The target was a glycosyltransferase from Enterobacteriaceae, possibly a single domain of the enzyme. The site lay across helices and a neighbouring strand and loop, and mixed hydrophobic with charged side chains. The binder was a nanobody, numbered sequentially along its chain.

Target sequence: MSINDDGPKVSIYISTFNRLEKLKRAIDSVFAQDYLNWELLICDDASTDGTFEFSSELELRDDRVRYFRNESNKGACETRNLGIFNAKGKFITGLDDDDEFTPNRLSFFKKLG

Starting nanobody: QVQLVETGGGLVQAGGSLRLSCVASGGTSNILAMGWFRQAPGKERDFVAGILFRTGSIYYQDSVKGRFTISRDNAKNTVYLQMNSLKPEDTAVYYCKAIAKDPGRPYSTYAVWGRGTLVTVSS

The predicted pose of the binder on its target:
Amino acid sequence: MSINDDGPKVSIYISTFNRLEKLKRAIDSVFAQDYLNWELLICDDASTDGTFEFSSELELRDDRVRYFRNESNKGACETRNLGIFNAKGKFITGLDDDDEFTPNRLSFFKKLG
Amino acid sequence: QVQLVETGGGLVQAGGSLRLSCVASGGTSNILAMGWFRQAPGKERDFVAGILFRTGSIYYQDSVKGRFTISRDNAKNTVYLQMNSLKPEDTAVYYCKAIAKDPGRPYSTYAVWGRGTLVTVSS
């Protein structure tokens, strides 16, 4: 019942720019994790393809999701650093917006903590 | 910090209607989205409806589409939930939620919740 009793919080950051359909697949793999004590940091480099609407709805629906948006395109490194700077988890890991985690990827961090 | 107060809950017969209001105060220019959730006894809190302030985009849980309408009064920092054709399974405490920019941390947001308003739908 308590998410916080399952181990350390893990922050996952995804930087993205105008790749909404790939982003959705990456995000789905985070929600499919068997480990639940995570936060997801969606870091958007001023996309214009519906990423704002999708990510804002998800942030509204689930308190583990936080959405960050640059006001103008600043590039992947700057956008990734926005996620890293704002992460609140004990462990921090990235997920590329065109990649997917395996279902037990985050439970690895339980062993480390 | 943004604060939310819900009103409009009460007891209503099945098939009836209620209108919930959520009034936001404190830093309301920072609000990006607002929505409604509900929690029935013994259940987890579920999303009901939401609205994004910048685009006006509106979202509903499937079970309430066509019966519930979320709307916003731009001048009053108020979001409404019009609930029509109410059913006993709509009985729950209804919570307002907002997502707001953190003025002290650029690009960062925070969530705030109201205290809830009880809706009871009798058969």

All structures were modelled, and every outcome reflects a computed interface score, not a measured affinity. In the starting model, nanobody residues A33, F47, K97 and I99 gathered around target L60, while CDR2 lay along the same helix, from target F52 to E57. Each mutant was compared with the template, the best design up to that point.

## Mutant 1: position 97

The replacement of K to G at position 97, in CDR3, was far inferior by the score. The lysine had rested against target L60, hydrogen-bonded to its backbone and formed a salt bridge with target D63. Glycine can supply none of these side-chain interactions, which probably explains why the mutant could not be placed reliably on the target.

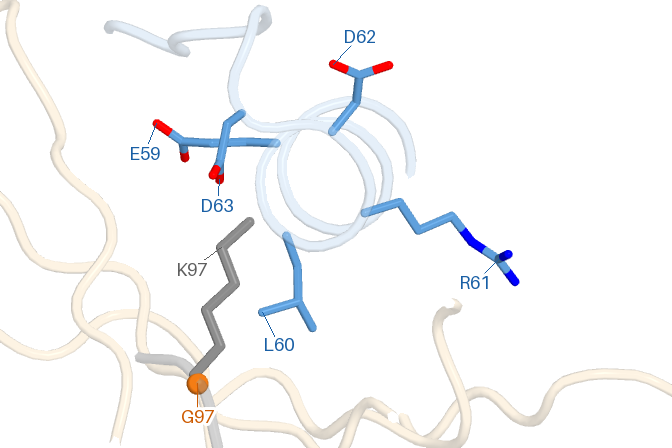
K to G at position 97, overlaid on the template's pose near target L60 and D63, with the old side chain gray, the new one orange and target residues blue. Throughout, dashed lines are the polar contacts of just the one model drawn; some don't hold up in repeat predictions, and the text doesn't count them.

## Mutant 2: position 54

With R to N at position 54, in CDR2, the mutant came out behind in the prediction. The arginine had lain against target F52, close to the like charge of target R69. Asparagine kept the F52 contact without that charge, and CDR3 gained hydrogen bonds to the backbone of target Y67 and R69. These apparently favorable changes did not account for the decline, and the starting design remained the template.

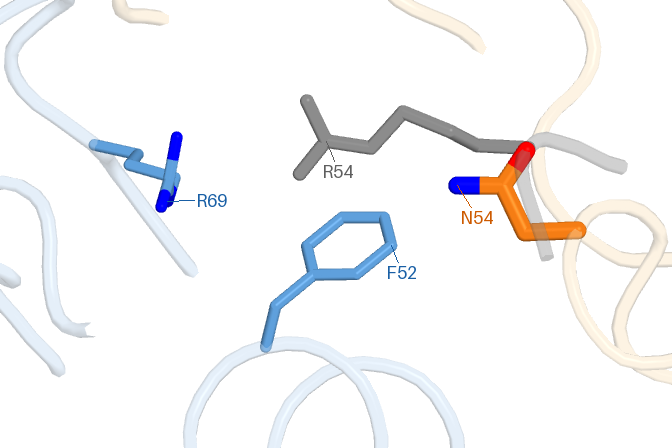
R to N at position 54, with target F52 and R69.

## Mutant 3: position 107

Y to L at position 107, in CDR3, left the score essentially unchanged. The tyrosine had leaned on target L82, whereas leucine only grazed target F68, R69 and L82. The aromatic ring therefore seemed to contribute little. The replacement was not kept.

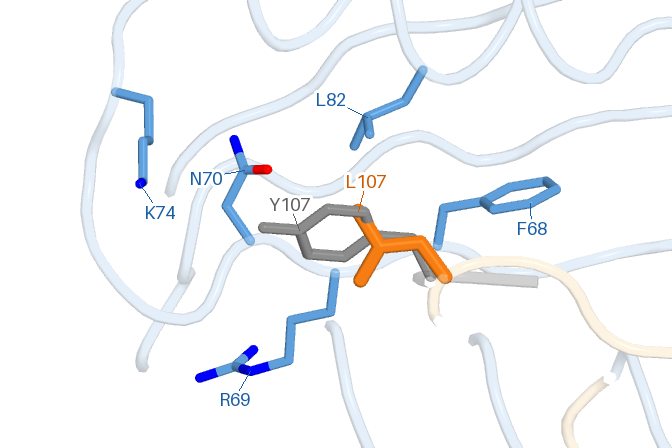
Y to L at position 107, with target F68, R69 and L82.

## Mutant 4: position 97

The mutant carrying K to R at position 97 was superior by the score and became the template. Where lysine had bonded to the backbone of target L60 and paired with target D63, arginine bonded to the backbone of target E59 and lay against D63. Elsewhere, nanobody L52 reached target L60, S108 gained a hydrogen bond to target N86, and T109 exchanged its bond to target E59 for a backbone bond with target R66. Nanobody I99 lost its contact with L60. Arginine's longer reach and broad hydrogen-bonding head may have let CDR3 settle more favorably.

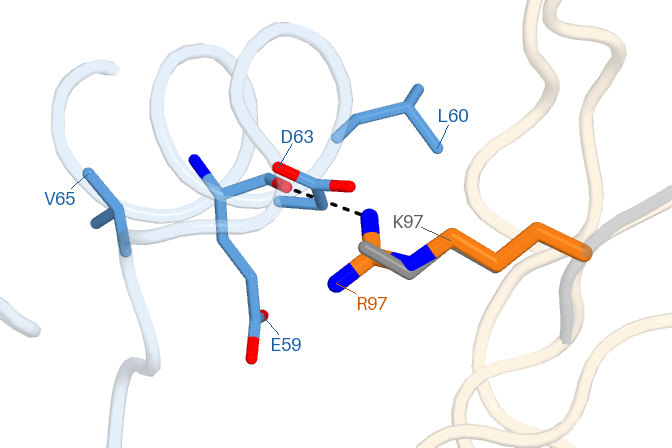
K to R at position 97, with the earlier binder overlaid on the mutant's pose near target E59, L60 and D63.

## Mutant 5: positions 34 and 109

Together, M to V at position 34 and T to I at position 109 came out far behind in the prediction. In the template, M34 of CDR1 had only brushed target L60, while T109 of CDR3 made the backbone hydrogen bond with target R66. No dependable binding mode emerged for the mutant. A larger, nonpolar residue at 109 might have disturbed that bond, but this pair alone could not show which replacement was responsible.

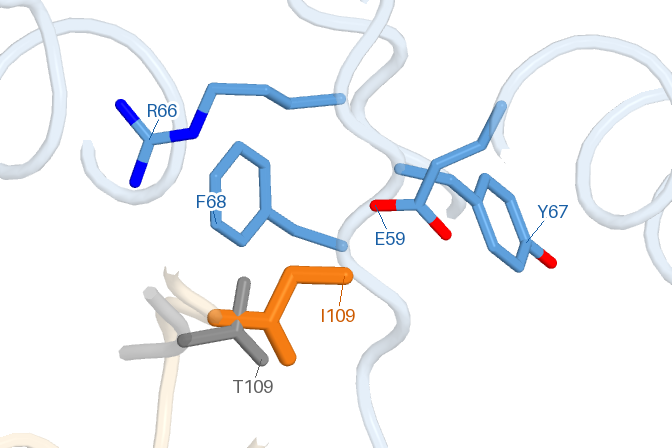
T to I at position 109, overlaid on the template's pose near target R66, Y67 and F68.

## Mutant 6: position 50

G to S at position 50, in CDR2, proved far inferior by the score. The glycine had sat at the edge of contact with target L60. Serine formed a hydrogen bond to target E57, but the nanobody shifted: F47 and L52 lost their hold on target L60, and S108 lost its bond to target N86. New contacts, including one from nanobody F37 to L60, did not compensate. Glycine probably left room that the original fit required.

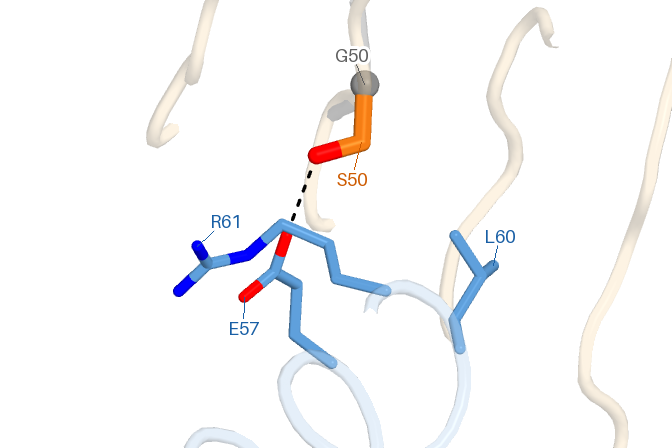
G to S at position 50, with the earlier binder overlaid on the mutant's pose near target E57, L60 and R61.

## Mutant 7: position 99

The prediction put I to F at position 99, in CDR3, far behind the template. Isoleucine had nestled against target E59, and with phenylalanine the model found no convincing placement. The rigid ring may have been too large for the space beside the helix.

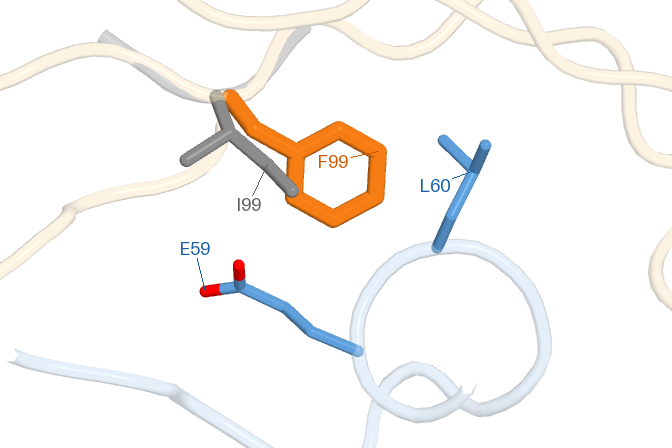
I to F at position 99, overlaid on the template's pose near target E59 and L60.

## Mutant 8: positions 50 and 97

Combining G to P at position 50 with R to S at position 97 gave a mutant far inferior by the score. Its position on the target was uncertain. Proline filled the space glycine had left near target L60, and serine was probably too short to reproduce arginine's contacts with target E59 and D63. Both positions had already proved sensitive, so either replacement could have been enough.

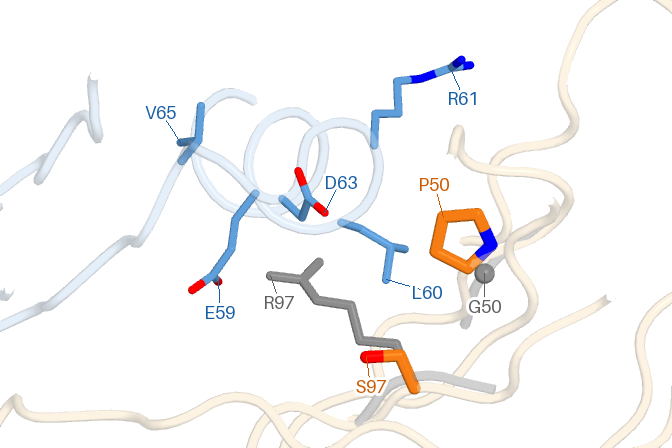
R to S at position 97 and G to P at position 50, overlaid on the template's pose near target E59, L60 and D63.

## Mutant 9: positions 33 and 54

A to S at position 33, in CDR1, and R to K at position 54 jointly came out ahead in the prediction. Serine, like alanine, only skimmed target L60, and lysine, like arginine, lay against target F52. Nanobody R97 gained a hydrogen bond to the backbone of target L60 while losing its contact with target D63. That adjustment may have helped, but neither replacement could be credited separately. Both were carried into the new template.

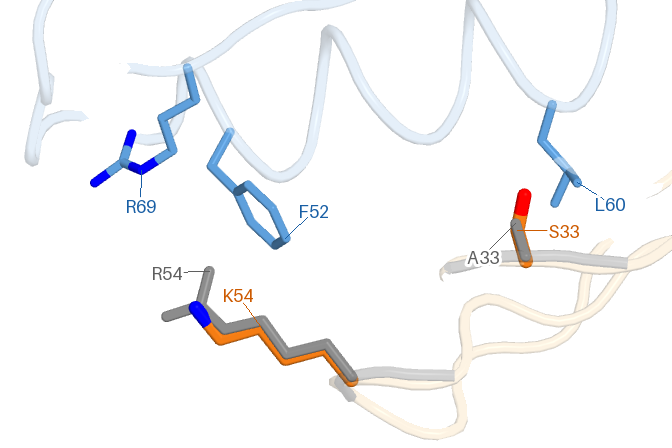
R to K at position 54 and A to S at position 33, with target F52, L60 and R69.

## Mutant 10: position 107

By the score, Y to G at position 107 was superior, and it joined the template. The tyrosine had by now been lying against target R69, N70, E71 and L82, whereas glycine made only glancing contact with target F68, R69 and L82. Lost contacts could not themselves explain a gain. Since leucine had earlier been neutral, a large side chain seemed unnecessary here, and glycine's flexibility may have eased the fit of the loop.

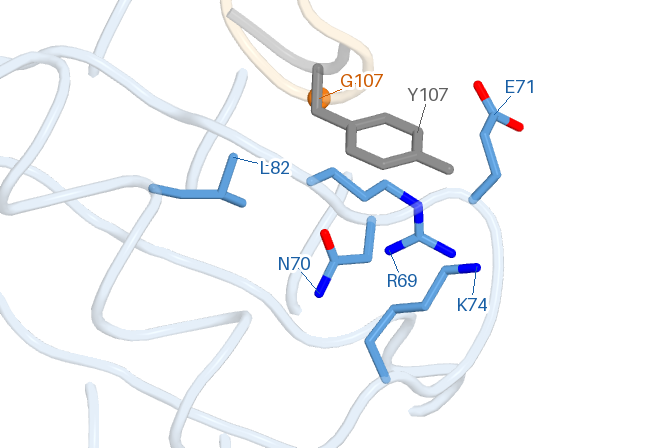
Y to G at position 107, with target R69, N70, E71 and L82.

## Mutant 11: positions 34 and 51

The pairing of M to P at position 34 with I to V at position 51, in CDR2, fell far behind in the prediction. Both original residues had been marginal neighbours of target L60. In the mutant the nanobody shifted, leaving proline without a persistent contact and valine just within reach of target F85. Proline lacks a backbone amide hydrogen and may have distorted the strand supporting CDR1, although the two effects were not separated.

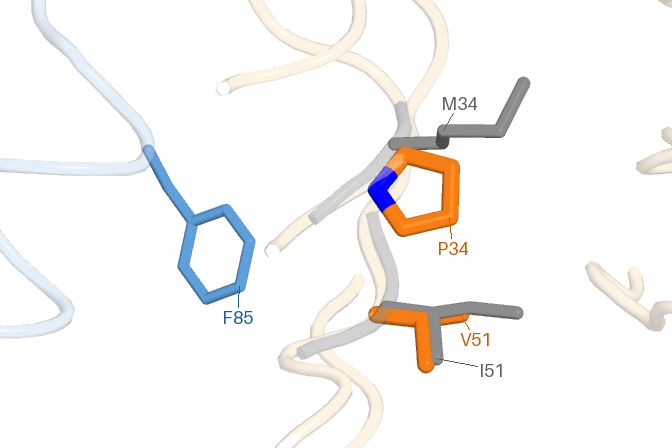
I to V at position 51 and M to P at position 34, with the earlier binder overlaid on the mutant's pose near target F85.

## Mutant 12: position 52

L to F at position 52, in CDR2, was inferior by the score. Phenylalanine touched the same target residues as leucine, S56 and L60, but nanobody T109 lost its contact with target F68. The larger ring found no new partner and may have nudged the nanobody enough to loosen CDR3.

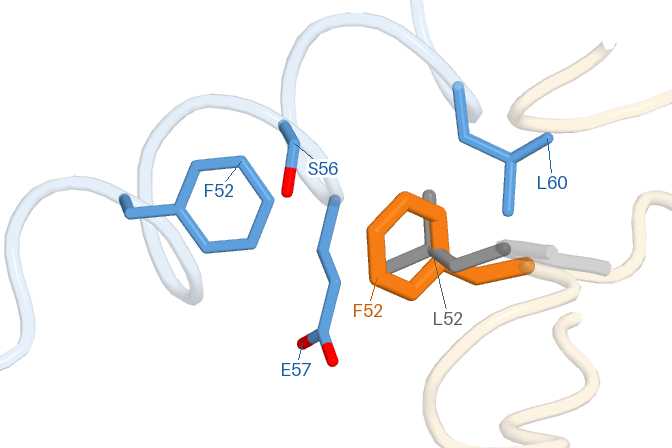
L to F at position 52, with target S56 and L60.

## Mutant 13: position 109

With T to Y at position 109, the mutant came out far behind in the prediction. Tyrosine retained threonine's contact with target F68, but the backbone hydrogen bond to target R66 disappeared, as did the contact between nanobody R105 and target F85. A bulky side chain probably held the loop away from the target strand.

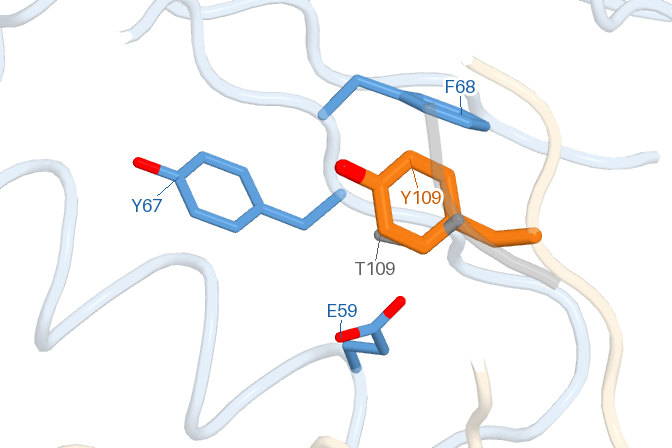
T to Y at position 109, with target E59, Y67 and F68.

## Mutant 14: position 101

K to A at position 101, in CDR3, was on a par with the template in the prediction and was not adopted. Neither residue made a lasting contact with the target. A salt bridge appeared between nanobody R45 and target D63, without evident benefit.

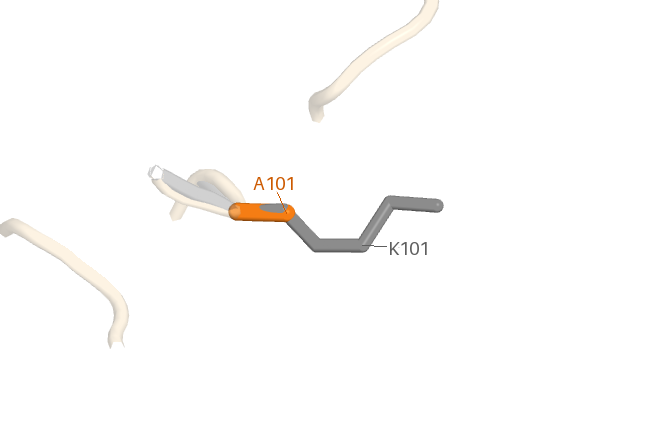
K to A at position 101, with no target residue close enough to be drawn.

## Mutant 15: positions 33 and 52

The mutant bearing S to Y at position 33 and L to R at position 52 was far inferior by the score. The original residues had both bordered target L60, with leucine also against target S56. The nanobody now adopted a different pose, in which tyrosine bonded to target N81 and lay against target I84 and F85, while arginine only grazed N81 and F85. Added bulk or charge probably made the fit around L60 untenable, though neither replacement was tested alone.

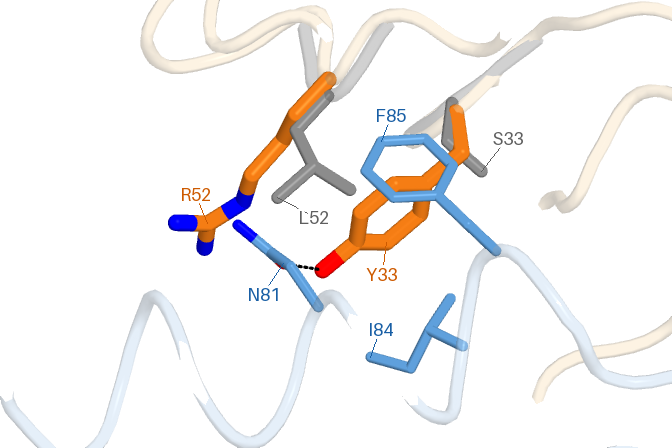
S to Y at position 33 and L to R at position 52, with the earlier binder overlaid on the mutant's pose near target N81, I84 and F85.

## Mutant 16: position 34

On its own, M to V at position 34 was level with the template by the score and was not retained. Valine, like methionine, only brushed target L60. Nanobody R45 gained a backbone bond with target M1, and R97 regained contact with target D63, to no net effect. This tolerance pointed to isoleucine at 109 as the likely cause of the decline in mutant 5, although the template had since changed.

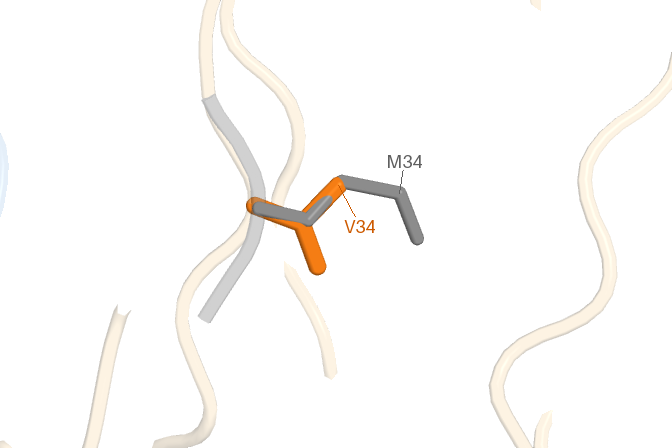
M to V at position 34, with no target residue close enough to be drawn.

## The resulting design

The best design was mutant 10, which carried A to S at position 33, R to K at position 54, K to R at position 97 and Y to G at position 107. It came out far ahead of the start in the prediction, with a confidently modelled interface.

Final nanobody: QVQLVETGGGLVQAGGSLRLSCVASGGTSNILSMGWFRQAPGKERDFVAGILFKTGSIYYQDSVKGRFTISRDNAKNTVYLQMNSLKPEDTAVYYCRAIAKDPGRPGSTYAVWGRGTLVTVSS

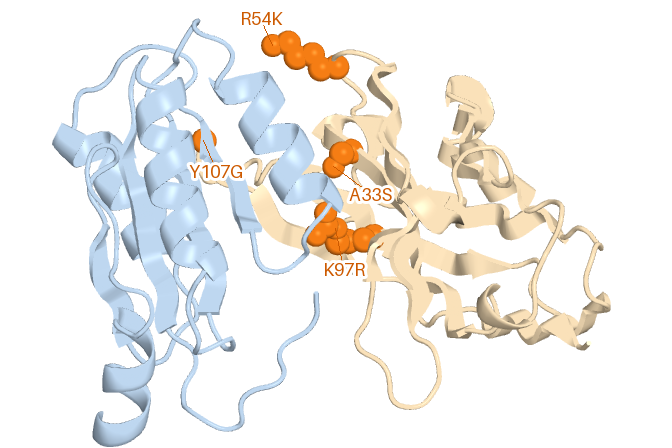
The final complex, with the target pale blue, the nanobody pale orange and side chains that differ from the start shown as orange spheres.

The predictions favored a close fit around target L60, made by nanobody F47, L52 and Y59, with framework F37 and W113 against the adjoining target R61 and D63. Position 97 called for a long, basic side chain, preferably arginine, able to bond to the backbone of target E59 and L60. Leucine at 52 and isoleucine at 99 were preferred to phenylalanine. Glycine suited position 50, and lysine at 54, against target F52, accompanied a small residue at 33.

Along CDR3, the favored arrangement had a compact threonine at 109, bonded through its backbone to target R66 and resting on target F68, with S108 bonded to target N86 and R105 against target F85. Position 107 did best with no side chain, while alanine at 101 and valine at 34 made little difference. The predictions argued against shortening residue 97, enlarging residues 50, 52, 99 or 109, and accepting new contacts at the expense of the fit around target L60.